Swapping side chains on a nanobody against a bacterial DUF2188 protein

The target is a bacterial DUF2188 domain-containing protein: MTDKDRHVVPNPNGGWEVKKPGAGRASAHTDTQAQASARAREITANTGGETVVHGRDGRIRQKDTSPKGHDPNPPRDKR

The starting nanobody, numbered sequentially along its chain: QVQLQESGGGLVQAGGSLRLSCAASGSISSGDNMGWYRQAPGKQRELVAVIWSGYTLYADSVKGRFTISRDNAKNTVYLQMDSLRPEDTAVYYCNAQLLSRGMESYWGQGTQVTVSS

Here is the predicted structure of the unmutated complex.
């Protein structure tokens, strides 16, 4: 249901993780929250889900909807 | 709106156990971010434990002694507190953040836990 989403959470043993809801294994592990957030956004850009960032106290601090299907080079051709 | 009601606090001897419950009312979706925080007199509110889906996070001071769990059918979060110490004495607050409704925190009124030596 939310398997397109990625959460950025503190790793209890240091650093940060990118986790899919309900998954036992992290999608990525990084040293900094910024690195984990960037990785999560790359994933959600492909899945269409949201990137959700938790602070060190475990509370959600940020939610980013994946980019809309925006075409910066609109179709140029007539058919 | 969500209302949170904590229960299960009380007075207990050091080394004892308590189980706190936080029942949520109103609209709570599965996978919402839930947690326990505590505040001792003269101190700031601090993390105890957080649960989101299958993820848990604990404060270092409670690891191995406290366990957070969730009953999704009842929208209730529990904190099992074992091997209690006098420094665990605080008001314990439940927090909820609804994934589908922004990042606003909803807090309960708190339940007092007092651990005597």
């Amino acid at each position: 249901m939310t398997d397109k989403d990625r959460h950025v959470v503190p790793n209890p043993n240091g650093g940060w993780e990118v986790k899919k809801p309900g998954a036992g294994r992290a999608s990525a592990h990084t040293d900094t929250q910024a690195q984990a957030s960037a990785r999560a956004r790359e994933i959600t850009a492909n899945t269409g889900g949201e990137t959700v960032v938790h602070g060190r106290d475990g509370r959600i601090r940020q939610k980013d909807t994946s980019p809309k299907g925006h075409d910066p080079n609109p179709p140029r051709d007539k058919r | 709106q969500v209302q949170l009601q904590e229960s299960g606090g009380g007075l207990v001897q050091a080394g004892g156990s308590l189980r706190l419950s936080c029942a949520a009312s109103g609209s709570i979706s599965s996978g919402d971010n839930m947690g326990w925080y505590r505040q001792a007199p003269g101190k700031q509110r601090e993390l105890v434990a957080v649960i989101w889906s299958g993820y848990t996070l604990y404060a270092d001071s409670v690891k191995g002694r406290f366990t957070i769990s969730r009953d999704n059918a009842k929208n209730t979060v529990y904190l099992q507190m074992d091997s209690l110490r006098p420094e665990d004495t605080a008001v314990y607050y439940c927090n909820a953040q609804l994934l589908s409704r922004g990042m606003e925190s909803y807090w309960g009124q708190g339940t007092q836990v007092t651990v005597s030596s």

All structures and binding effects here are model predictions, and experiments might show something different.

The first step swaps Trp52 to Tyr in the binder's CDR2, where the tryptophan lies against the target's His7, Lys19, Pro21 and His54. The variant ranks worse than the start. The pose shifts, with tyrosine keeping His7 but otherwise meeting Val52 and Ile60, and two neighboring hydrogen bonds to the target backbone disappear. The broader tryptophan ring probably helps seat the loop.

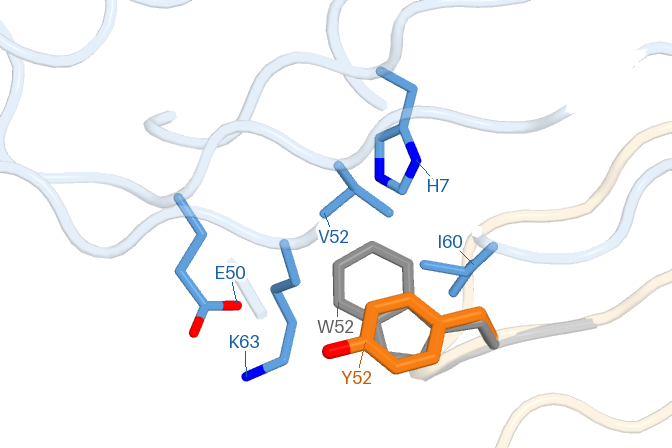
Trp52 to Tyr near target His7, Val52 and Ile60, with the old binder laid onto the new pose (old side chain gray, new orange, target blue). Dashes in these pictures mark polar contacts in a single prediction; a bond that most other predictions lack is treated as absent in the text.

Next come three swaps together: Asn33 to Val in CDR1, Ser53 to Asp in CDR2 and Met103 to Gly in CDR3. Asn33 and Ser53 hydrogen-bond to the target backbone at Gly58 and Gly22, while Met103 runs along target residues Ile60 to Lys63. Predicted affinity decreases. Both hydrogen bonds are gone, and glycine only grazes Ile60. Any of these losses could be responsible.

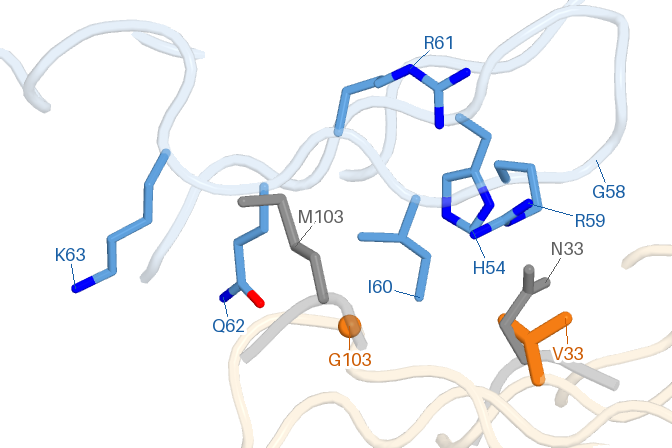
Asn33 to Val and Met103 to Gly, with target Gly58, Ile60, Arg61, Gln62 and Lys63.

Back on the starting design, CDR2's Tyr55 is swapped to Leu. The tyrosine touches the target's Val9 and hydrogen-bonds to the backbone of Pro10. This version ranks far lower, and no reliable pose emerges. Leucine has neither an aromatic ring nor a hydrogen-bonding group, and the site may need both.

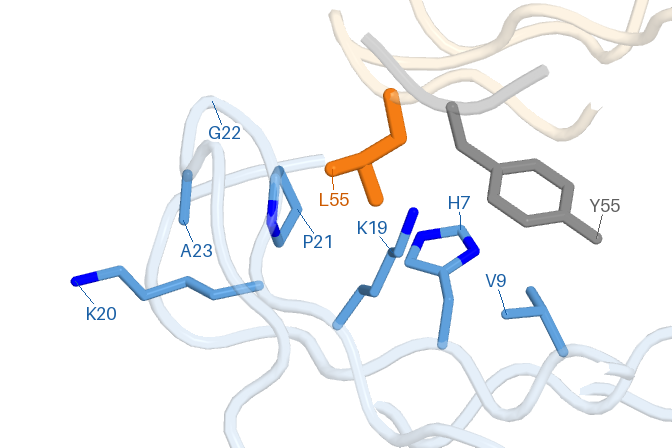
Tyr55 to Leu, with target Val9, Lys19 and Pro21.

Gly102 to Ala adds a methyl group at a CDR3 position that only brushes the target's Lys63. The design ranks worse. Alanine reaches the target's Ile60 and the binder's Trp52 picks up Val9, so the contacts offer no explanation for the drop.

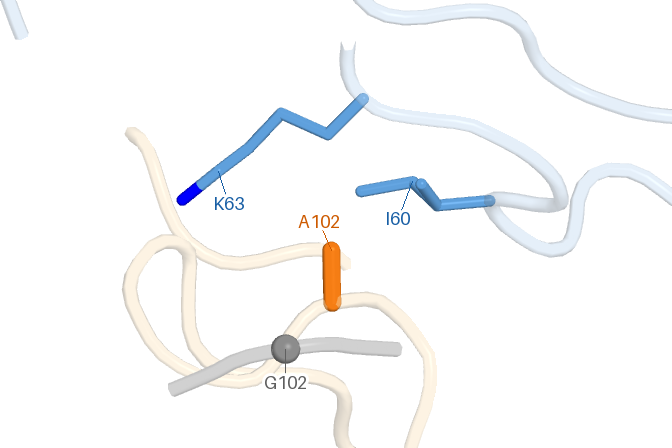
Gly102 to Ala beside target Ile60 and Lys63.

The following step is Asn33 to Leu, replacing the binder residue that bonds to the target's Gly58 backbone and rests on Ile60. Predicted affinity decreases sharply. Leucine keeps Ile60 but cannot make the hydrogen bond, and the binder's Val50 loses touch with Gly58. Valine forfeited the same bond, which suggests that a nonpolar side chain leaves this backbone group without a partner it needs.

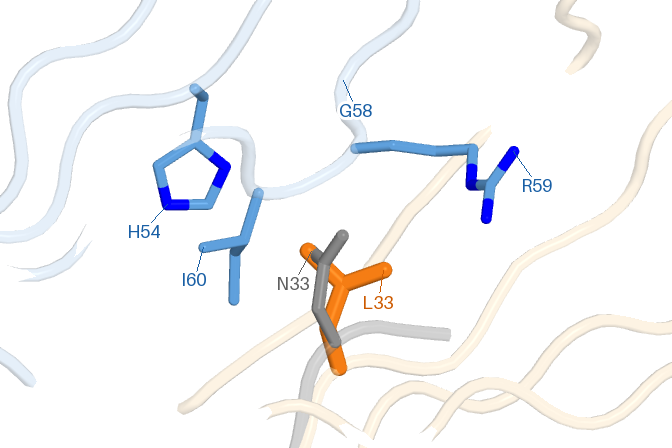
Asn33 to Leu, with target His54, Gly58 and Ile60.

Val50 to Gln changes a CDR2 residue that sits against the target's Gly58. The result ranks far worse, and the complex cannot be modelled with confidence. Glycine lets a partner come very close to the backbone, so a longer, polar side chain may simply not fit where the compact valine does.

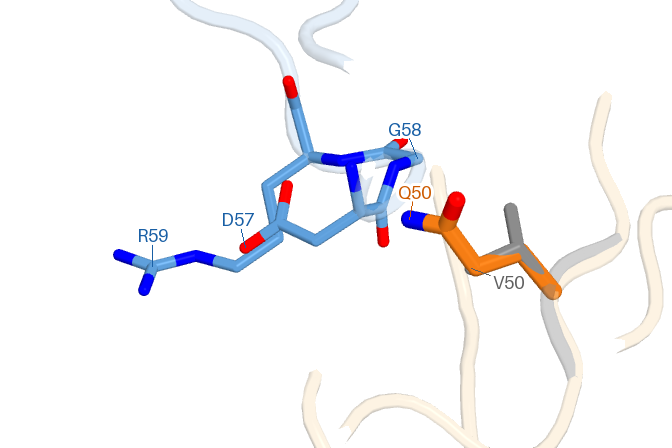
Val50 to Gln, laid onto the earlier design's pose beside target Asp57, Gly58 and Arg59.

Two CDR2 swaps follow, Ser53 to Arg and Leu57 to Gly. The serine bonds to the target's Gly22 backbone, and the leucine covers Pro10 and Pro12. The pair ranks much lower, again without a dependable pose. Uncovering the prolines could be costly, as could bringing a positive charge near the target's lysines, but this step cannot separate the two.

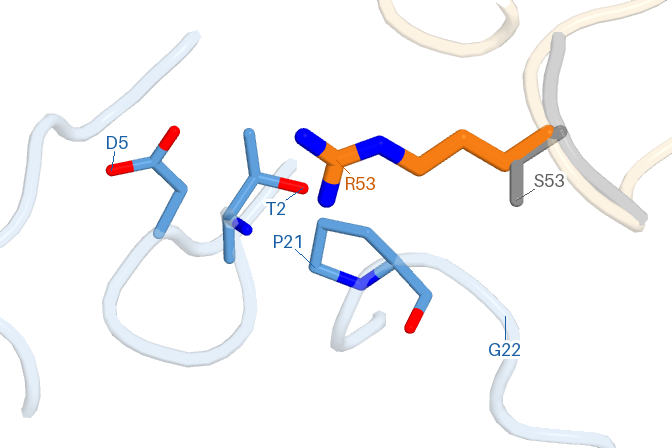
Ser53 to Arg, laid onto the earlier design's pose near target Thr2, Asp5, Pro21 and Gly22.

In CDR3, Ser105 to Arg replaces a residue that hydrogen-bonds to the target's Arg59. Predicted affinity decreases. The two arginines now lie together, and the binder's Tyr37, Gln97 and Trp107 all lose their contact with Arg59. Repulsion between like charges probably pushes it out of that cradle.

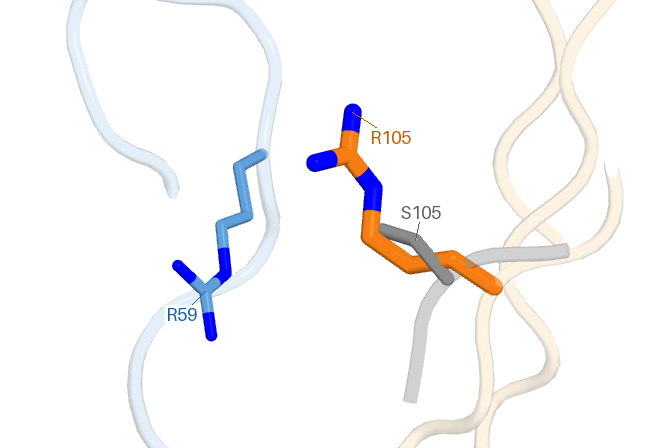
Ser105 to Arg next to target Arg59.

Still on the starting design, Met103 is swapped to Phe. The methionine stretches over the target's Ile60, Arg61, Gln62 and Lys63. This one ranks better and becomes the running best. The ring gives up Arg61 and Gln62, keeps Ile60 and Lys63, and reaches the target's Val52. A flat, rigid hydrophobic group likely suits the patch formed by valine, isoleucine and the carbon stem of lysine.

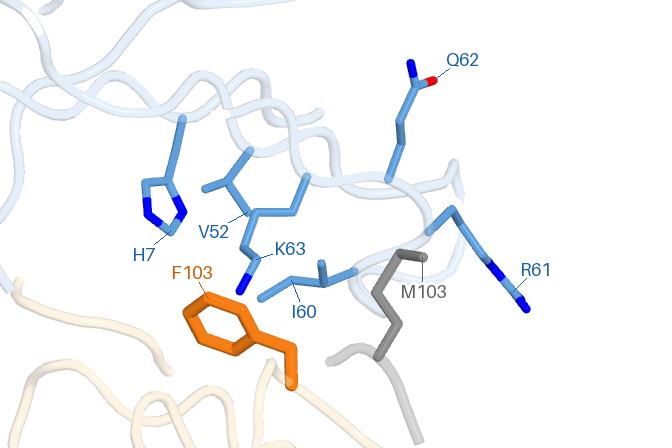
Met103 to Phe, with target Val52, Ile60 and Lys63.

With Phe103 in place, the next step combines Ser53 to Tyr and Ser105 to Asp. These serines hydrogen-bond to the target's Gly22 backbone and Arg59, respectively. The combination ranks far below the running best. Asp105 forms a salt bridge with Arg59, but Tyr53 trades the Gly22 bond for contact with Pro21. Nearby, the binder's Trp52 loses Lys19 and Pro21, and its Tyr55 leaves Val9. The disturbance in CDR2 may outweigh anything the salt bridge offers.

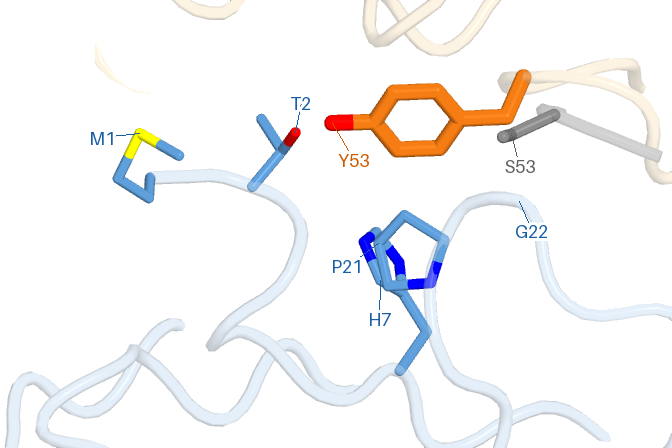
Ser53 to Tyr, with target Thr2, His7, Pro21 and Gly22.

Ser53 to Tyr is then made alone, again replacing the binder's hydrogen-bond partner for Gly22. Predicted affinity decreases steeply. The pose shifts, the new ring meets the target's Thr2, His7 and Pro21, and Trp52 and Tyr55 lose the same contacts as before. In this background, tyrosine seems to displace its neighbors. It is enough to cause a large drop, so the previous step says little about Asp105.

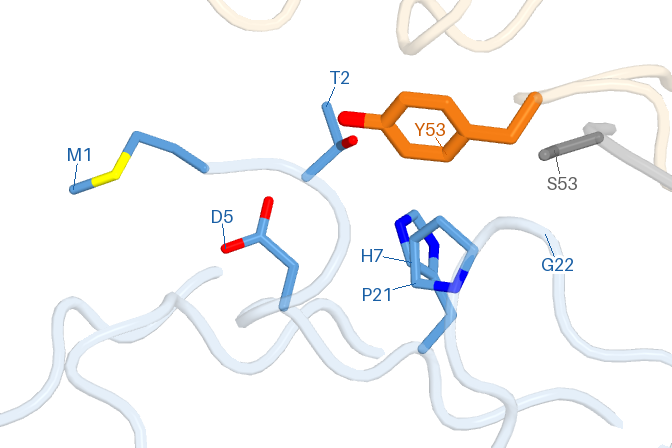
Ser53 to Tyr on its own, with target Thr2, His7, Pro21 and Gly22.

The next pair is Gly31 to His in CDR1 and Gly102 to Asn in CDR3. Gly31 has no stable contact, and Gly102 just skims the target's Lys63. The design ranks higher, and both swaps join Phe103 in the running best. His31 touches and hydrogen-bonds to the target's Thr2, while Asn102 hydrogen-bonds to Lys63, something alanine's side chain could not do. Either new polar contact, or both, may account for the gain.

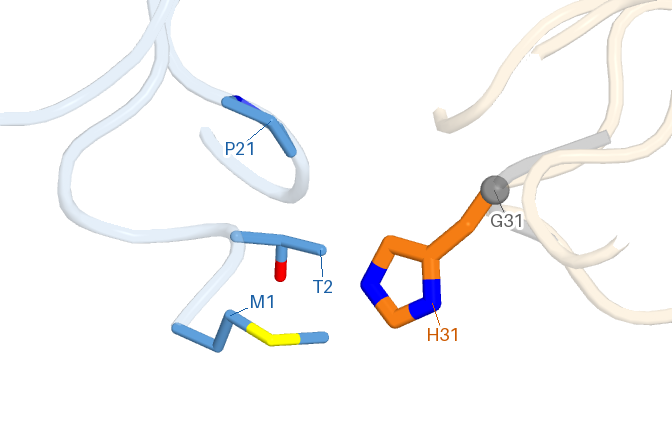
Gly31 to His near target Met1, Thr2 and Pro21.

On that design, Ser53 to Tyr is combined with two CDR3 swaps, Asn95 to His and Leu99 to Met. Ser53 bonds to the target's Gly22 backbone, while Asn95 and Leu99 make only glancing contact with Arg59 and Thr2. Predicted affinity increases, and all three are carried forward. Tyr53 lies on Pro21 and Gly22, His95 against Arg59, and Met99 against Thr2. Some contacts lapse, including Ser105's bond to Arg59, but this time the binder's Trp52 keeps Pro21 and its Tyr55 keeps Val9. The changed surroundings may let the tyrosine fit, though no single swap can be credited.

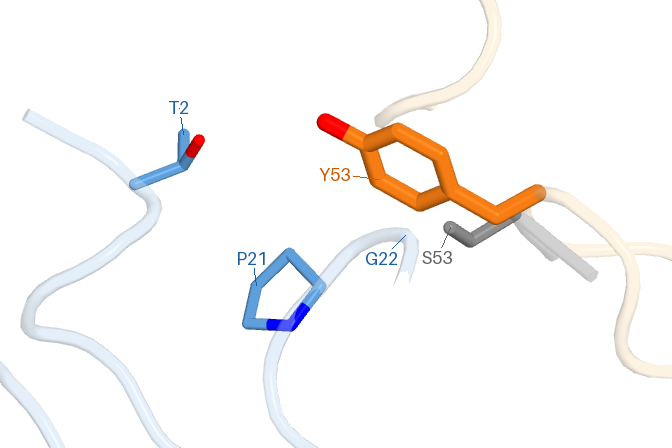
Ser53 to Tyr, with target Thr2, Pro21 and Gly22.

Leu57 to Glu puts a charge where the binder's leucine rests on the target's Pro10 and Pro12. The variant ranks far worse than the running best and yields no trustworthy pose. Proline rings offer a nonpolar surface and no backbone NH, so a carboxylate there would probably shed water and get little in return.

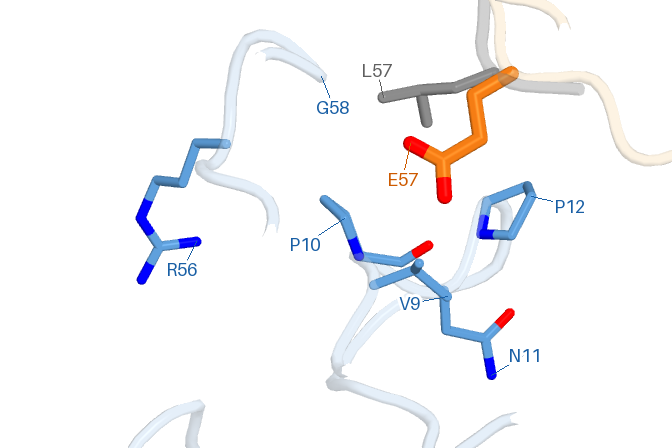
Leu57 to Glu, laid onto the earlier design's pose by target Pro10, Asn11 and Pro12.

Phe103 to His changes the CDR3 ring that now contacts the target's Ile60 and Lys63. It ranks lower. Histidine keeps both contacts and even adds a hydrogen bond to Lys63. The likely lesson is that hydrophobic cover matters more at this position than an extra polar bond.

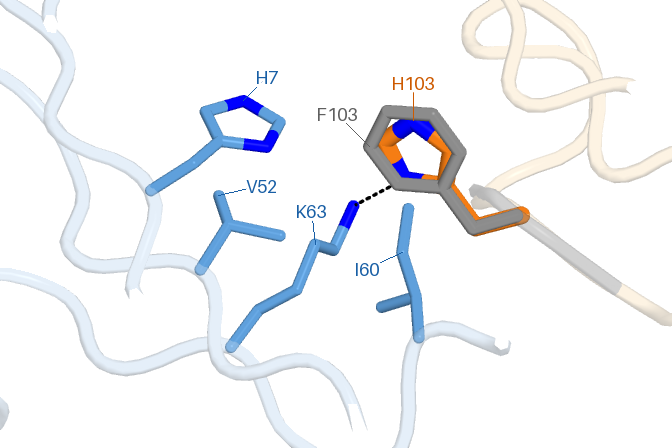
Phe103 to His, with target Val52, Ile60 and Lys63.

Another step pairs Leu57 to Phe with His95 to Asn. The leucine lies on the target's Pro10 and Pro12, and the histidine on Arg59. Predicted affinity is essentially unchanged, and the running best stays. Phenylalanine keeps both prolines and adds Asn11, while Asn95 all but lets go of Arg59. Both swaps may be neutral, or a gain from one may cancel a loss from the other.

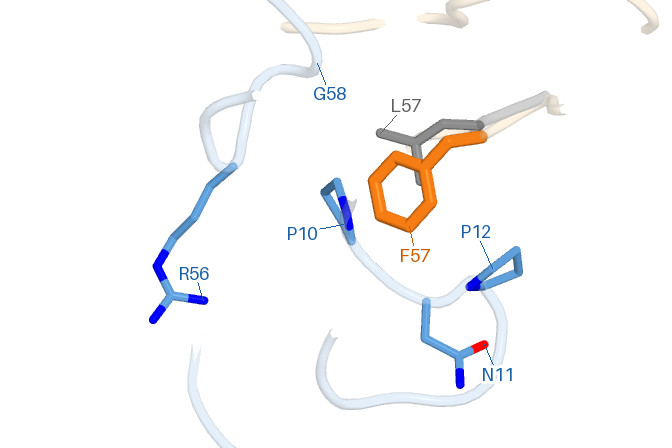
Leu57 to Phe beside target Pro10, Asn11 and Pro12.

Tyr53 to Leu and Tyr55 to Trp are made together in CDR2. Tyr53 covers the target's Pro21 and Gly22, while Tyr55 touches Val9 and Lys19 and bonds to the Pro10 backbone. The design ranks worse. Tryptophan preserves those interactions and also leans on Pro10, but Leu53 misses Gly22, and the binder's Leu57 and Gln97 lose Pro12 and Arg59. The bigger ring may crowd its neighbors, or leucine may cover too little.

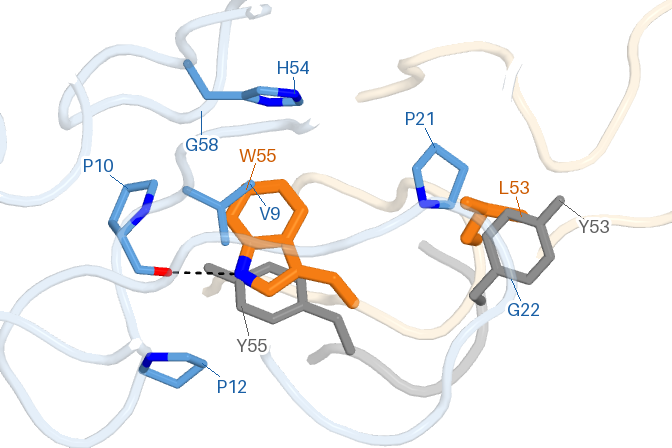
Tyr53 to Leu and Tyr55 to Trp, with target Val9, Pro10, Pro12, Pro21 and Gly22.

The best design overall carries His31, Tyr53, His95, Met99, Asn102 and Phe103. It ranks far better than the start, and its interface is predicted with confidence.

Its sequence is: QVQLQESGGGLVQAGGSLRLSCAASGSISSHDNMGWYRQAPGKQRELVAVIWYGYTLYADSVKGRFTISRDNAKNTVYLQMDSLRPEDTAVYYCHAQLMSRNFESYWGQGTQVTVSS

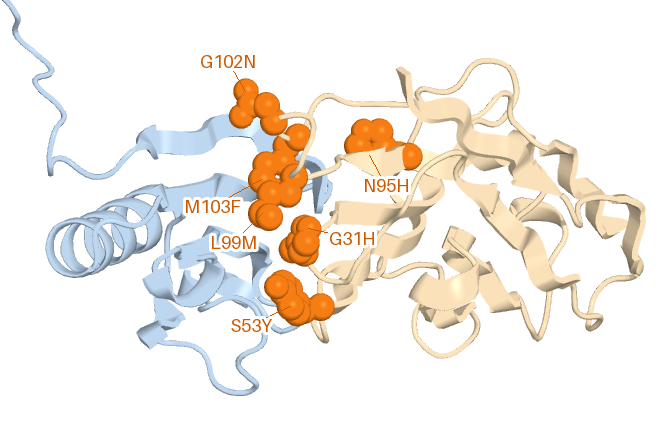
The final complex, with the target pale blue, the binder pale orange and the side chains that differ from the start as orange spheres.

Against this target, the predictions favor a binder that combines backbone hydrogen bonds with well-fitted hydrophobic cover. Along the target's Asp57 to Ile60, the binder's Tyr37, Asn33 and Gln97 supply the bonds, with a compact Val50 against Gly58. In CDR2, they favor tryptophan at 52 over the target's His7, Pro21 and His54, a hydrogen-bonding aromatic at 55 by Val9 and Pro10, and a sizeable nonpolar residue at 57 over Pro10 and Pro12. In CDR3, phenylalanine at 103 is the one gain traced to a single swap. Polar residues at 31 and 102, facing the target's Thr2 and Lys63, are supported as a pair, and His95 and Met99 only as part of a group.

The predictions argue against nonpolar replacements at binder position 33, a long polar side chain at 50, smaller residues at 52 or 55, a negative charge at 57, a polar ring at 103 and a positive charge at 105 beside the target's Arg59. Tyrosine at 53 depends on its company, and is favored only where the neighboring aromatics keep their places on the target.